# Mutating a nanobody against a plant RNA polymerase subunit

A tyrosine on a strand, among largely hydrophobic neighbours, marked the site on this target, a DNA-directed RNA polymerase subunit from Brassicaceae. Every structure and binding outcome below was computed, and none was measured.

Target sequence: MFYLSELEHSLRVPPHLLNLPLEDAIKSVLQNVFLDKVLADLGLCVSIYDIKSVEGGFVLPGDGAATYKVGLRIVVFRPFVGEVIAAKFKESDANGLRLTLGFFDDIYVPAPLMPKPNRCEPDPYNRKQMIWVWEYGEPKEDYIVDDACQIKFRVESISYPSVPTERAEDAKPFAPMVVTGNMDDDGLGPVSWWDSYEQVDQEE

Starting nanobody: QVQLVESGGGLVQPRGSLRLSCAASGFFFIIFDMSWYRQAPGKEREMVSTIRFIDDKTNYSDSVKGRFTISRDNAKNTVYLHMNSLKPEDTAVYYCNAKELFSNPWGQGTQVTVSS

Numbering ran sequentially along each chain, without an antibody scheme. The tyrosine, target Y49, lay with V75 against binder F53 in CDR2, while binder I54 met target L4. In CDR1, F28 met target F103 and I30 met target F2. In CDR3, E100 hydrogen-bonded to target S47, and L101 and F102 lay around target K27 and I48. Each mutant was built from the reference, the best design so far.

## F28L/D33Y

With F28L/D33Y, the binder ended up binding worse in prediction. In CDR1, F28 had rested on target F103 and D33 had grazed target Y49, but the mutant could not be placed reliably. Losing the aromatic pairing or adding bulk near Y49 may have been responsible.

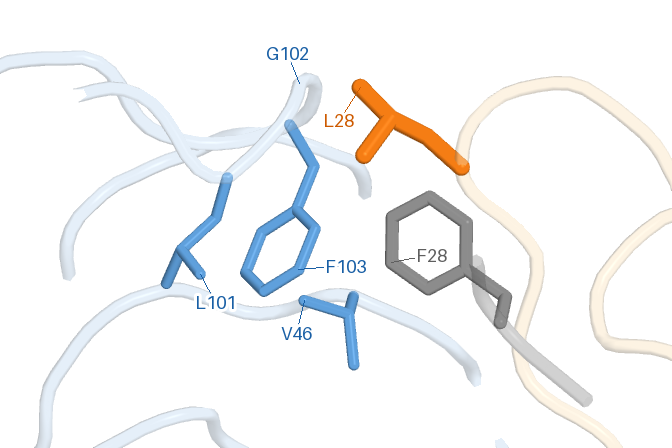
F28L overlaid on the reference pose, with the old side chain gray, the new one orange and target V46, L101, G102 and F103 blue. Throughout, dashed lines are the polar contacts of just the one model drawn; the text goes by what most predictions agree on, which may be fewer bonds.

## I31G/F102T

The I31G/F102T mutant's affinity was estimated to be lower than the reference's. Binder I31 had brushed target V46, S47 and V75, while F102 had covered target K27, Q31 and I48. Both mutations removed nonpolar surface, perhaps explaining why no dependable pose emerged.

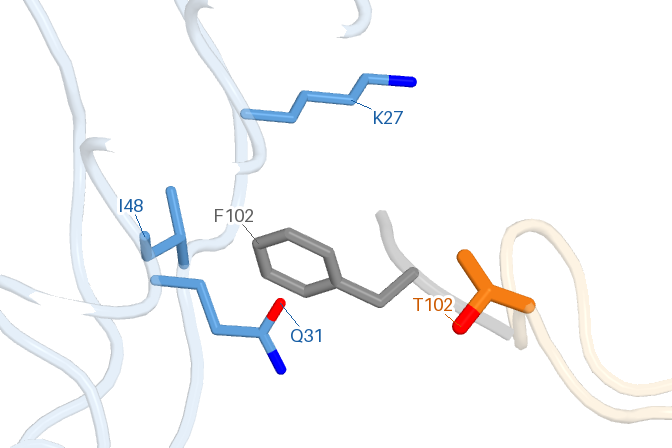
F102T overlaid on the reference pose beside target K27, Q31 and I48.

## F27L/F53L

When F27L/F53L was introduced, the predicted verdict was impairment. Binder F27 in CDR1 had made no lasting contact, whereas F53 had pressed against target Y49 and V75. Leucine may have substituted poorly for that flat ring, though the mutant's placement was uncertain.

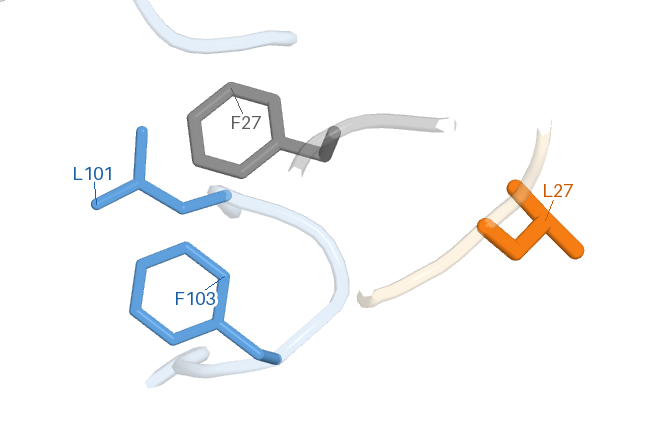
F27L overlaid on the reference pose near target L101 and F103.

## F53W/F102D

Following F53W/F102D, the binder was expected to bind less tightly, and the starting design remained the reference. No convincing complex formed. Tryptophan may have crowded target Y49 and V75, while aspartate brought charge where a ring had covered target I48, a cost that nearby K27 might not repay.

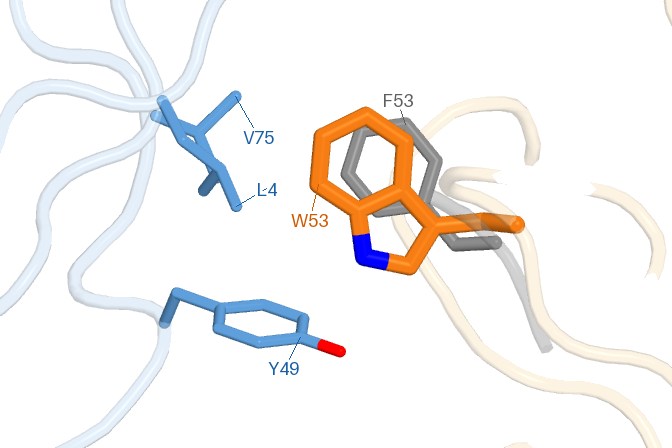
F53W overlaid on the reference pose beside target L4, Y49 and V75.

## F32T/F102L

In the computational screen, F32T/F102L was predicted to strengthen binding greatly, and it became the reference. CDR1 position 32 had no stable target contact before or after, and L102 kept target Q31 but lost K27 and I48.

However, the pose shifted: binder I31 now packed against target F2 and V75, and F53 gained target L4. Better seating on these hydrophobic strand residues plausibly supplied the gain, though neither mutation could be credited alone.

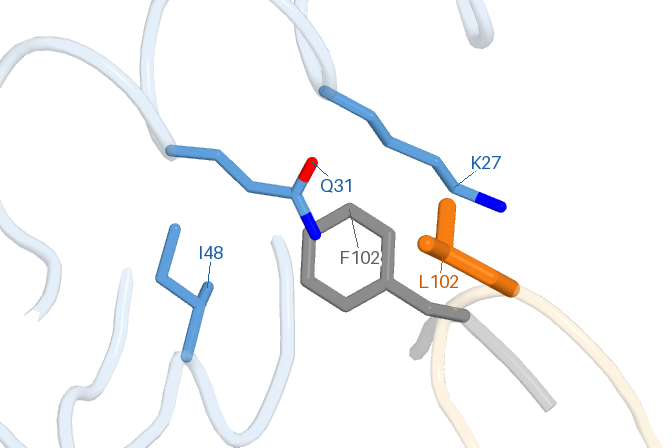
F102L beside target K27, Q31 and I48.

## R52Y/F53S

The binder was modified through R52Y/F53S, and its predicted affinity fell sharply. In CDR2, R52 had only skimmed target Y49, but F53 had spanned target L4, Y49 and V75. A small, polar serine probably could not cover that patch, and the mutant found no reliable pose.

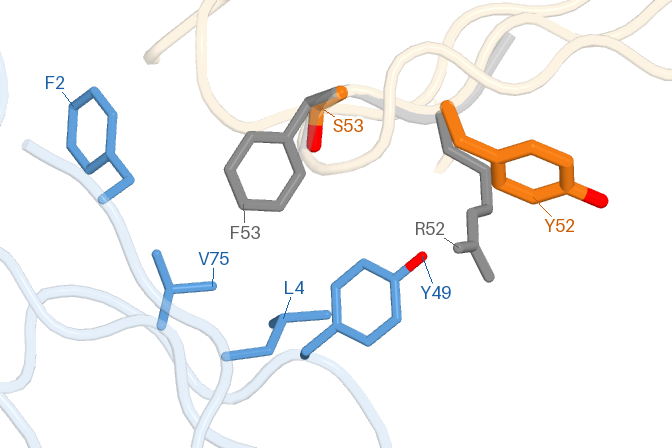
R52Y/F53S overlaid on the reference pose near target F2, L4, Y49 and V75.

## I31L/F53W

As for I31L/F53W, modelled binding ended up far worse, with no trustworthy placement. Binder I31 had fitted against target F2 and V75, sharing V75 with F53. Both replacements stayed hydrophobic, suggesting that branching or ring size mattered on this surface too.

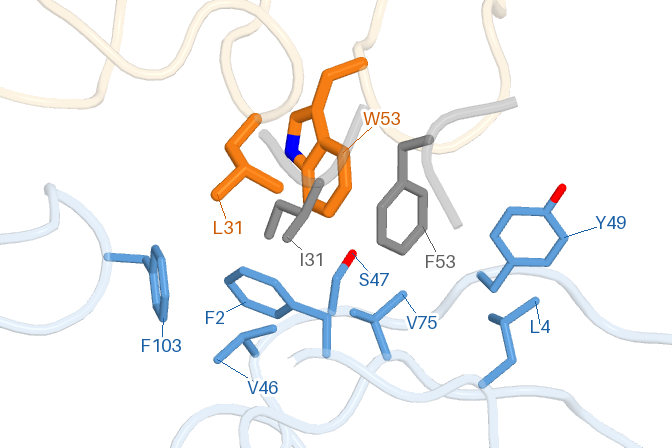
I31L/F53W among target F2, L4, Y49 and V75.

## F53L/I54G

The F53L/I54G mutant's affinity was estimated to be far below the reference's. Binder I54 had lain along target F2, Y3 and L4, adjoining the patch under F53. Its pose was unresolved, but shrinking both side chains probably stripped away CDR2 packing, and glycine may have loosened the loop.

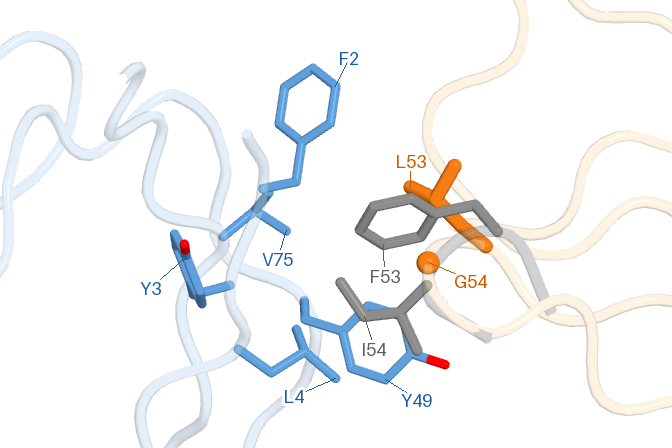
F53L/I54G overlaid on the reference pose beside target F2, Y3, L4, Y49 and V75.

## L101I/L102F

When L101I/L102F was introduced, the computed verdict was improvement, and the pair was carried forward. Binder I101 kept the backbone hydrogen bond to target K27 and the packing against K27 and I48, while adding D50 and I51. The restored F102 reached target K27 as well as Q31. The branched chain and larger ring seemed to fill the space between helix and strand more fully.

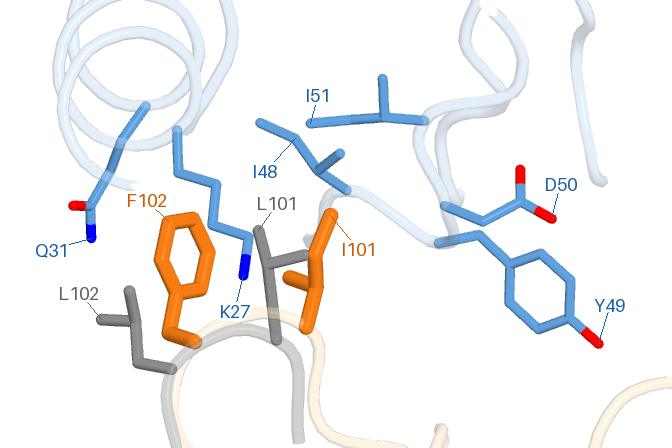
L101I/L102F beside target K27, Q31, I48, D50 and I51.

## I30V/D33E

Following I30V/D33E, the binder was predicted to bind much less tightly and lacked a credible pose. Binder I30 had contacted target F2, and D33 by now both packed against and hydrogen-bonded to target Y49. Each mutation changed size by just one carbon, suggesting close spacing requirements at one or both positions.

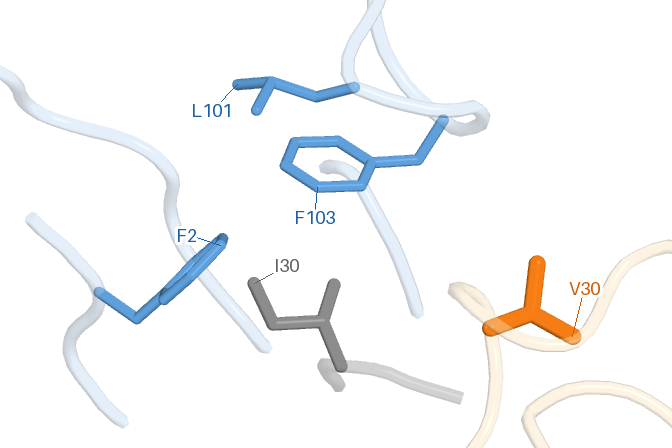
I30V overlaid on the reference pose near target F2, L101 and F103.

## F28Y/F102D

In the screen, F28Y/F102D was predicted to weaken binding greatly, leaving the orientation uncertain. Tyrosine added a hydroxyl where binder F28 had met the nonpolar target F103. Aspartate removed the ring lying against target K27 and Q31. Added polarity at either contact could have been costly.

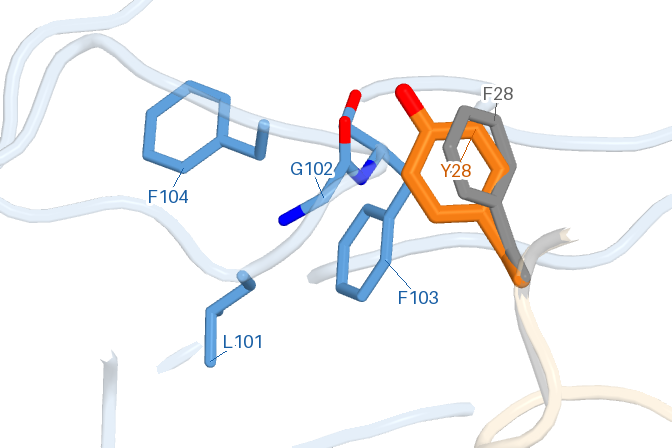
F28Y overlaid on the reference pose beside target L101, G102, F103 and F104.

## R52L/E100T

Through R52L/E100T, the binder's computed affinity rose, making this the new reference. Like arginine, L52 only grazed target Y49, and neither E100 in the preceding reference nor T100 held a steady contact. Binder F102 traded target K27 for I48. These contacts did not clearly explain the gain, though removing charges near the interface may have eased the shedding of water.

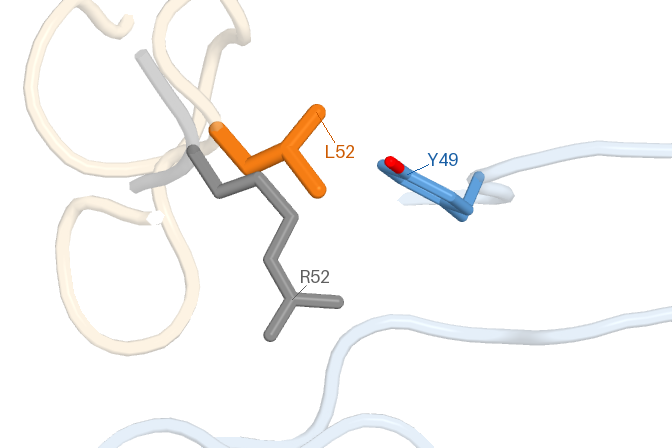
R52L beside target Y49.

## F53N/I101N

With F53N/I101N, predicted binding ended up far worse, and no clear pose remained. Binder F53 had covered target L4, Y49 and V75, and I101 had nestled against target K27, I48 and D50. Asparagine's amide needs hydrogen-bond partners when buried, so it probably suited these packing roles poorly.

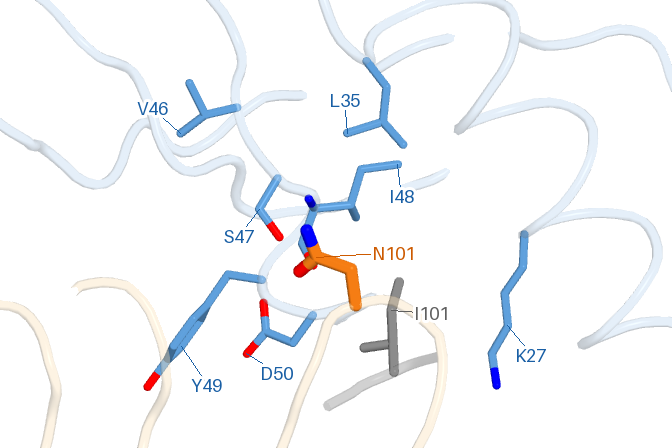
I101N overlaid on the reference pose near target K27, I48, Y49 and D50.

## I30Y/D33M

The I30Y/D33M mutant's affinity was estimated to be much lower than the reference's, and its placement was doubtful. Methionine could not reproduce aspartate's hydrogen bond to target Y49, and tyrosine may have been too bulky where binder I30 had met target F2.

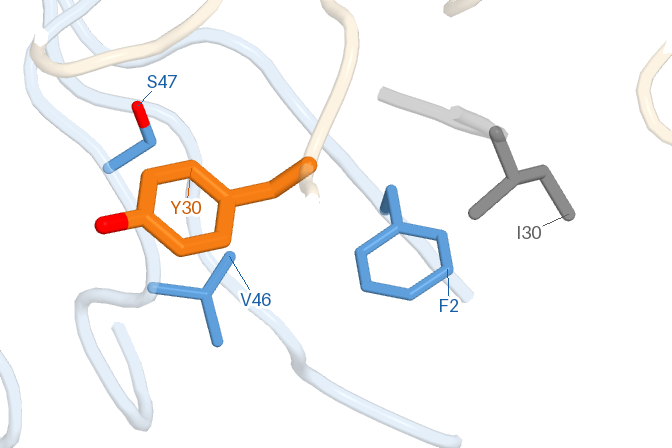
I30Y overlaid on the reference pose near target F2, V46 and S47.

## I101L/F102L

When I101L/F102L was introduced, the modelled verdict was impairment. Binder L101 retained isoleucine's contacts and added target I51, while L102 kept target Q31 but lost I48. That loss may have mattered, and the result agreed with the earlier preference for I101 with F102 over paired leucines.

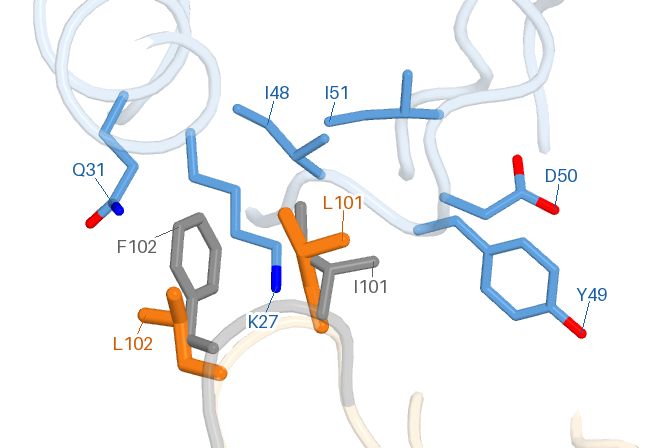
I101L/F102L beside target K27, Q31, I48, D50 and I51.

## F28I/F53V

Following F28I/F53V, the binder was expected to bind far less tightly. I28 preserved phenylalanine's contacts with target F2, V46 and F103, but V53 held only target Y49, losing L4 and V75. Elsewhere, binder I54 gained target Y49, F102 regained target K27, and I101 lost target D50. Valine's short reach offered the likeliest explanation, although it was not tested alone.

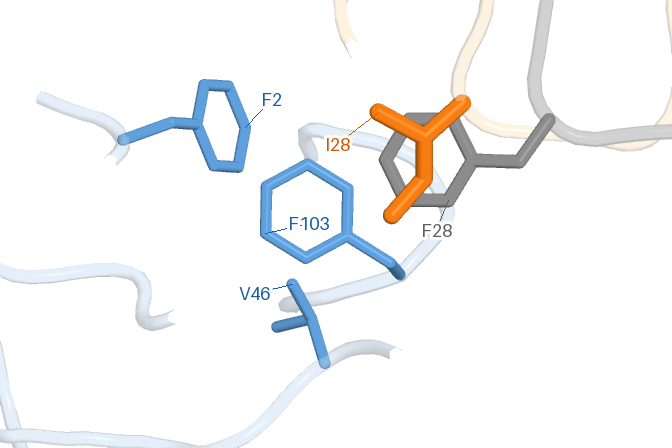
F28I beside target F2, V46 and F103.

## The final design and the target's preferences

The best design was the R52L/E100T mutant, which carried F32T/R52L/E100T/L101I relative to the start. It was predicted to bind far better than the starting nanobody, with a confidently modelled interface.

Final sequence: QVQLVESGGGLVQPRGSLRLSCAASGFFFIITDMSWYRQAPGKEREMVSTILFIDDKTNYSDSVKGRFTISRDNAKNTVYLHMNSLKPEDTAVYYCNAKTIFSNPWGQGTQVTVSS

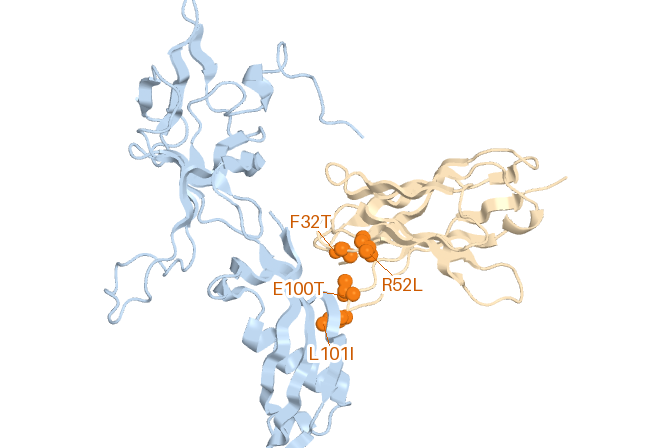
The final complex, with the target pale blue, the binder pale orange and side chains that differ from the start as orange spheres.

The predictions favored closely fitted hydrophobic packing around target Y49, although paired mutations left each individual preference an inference. In CDR2, they favored phenylalanine at 53, spanning target L4, Y49 and V75, with I54 against target Y3 and L4. Every mutant that replaced F53 fared worse, whether the substitute was larger, smaller or polar.

In CDR1, they favored F28 against target F2, V46 and F103, isoleucines at 30 and 31 against target F2, and a short hydrogen-bonding aspartate at 33 for Y49. In CDR3, they favored I101, its backbone bonded to target K27, together with an aromatic F102 against target Q31 and I48.

The changes to avoid, by these predictions, were polar or charged replacements at packing positions, glycine at 31 or 54, and resizing the CDR1 contacts. The room for predicted gains lay largely beside the main contacts, with threonine at 32 and 100 and leucine at 52.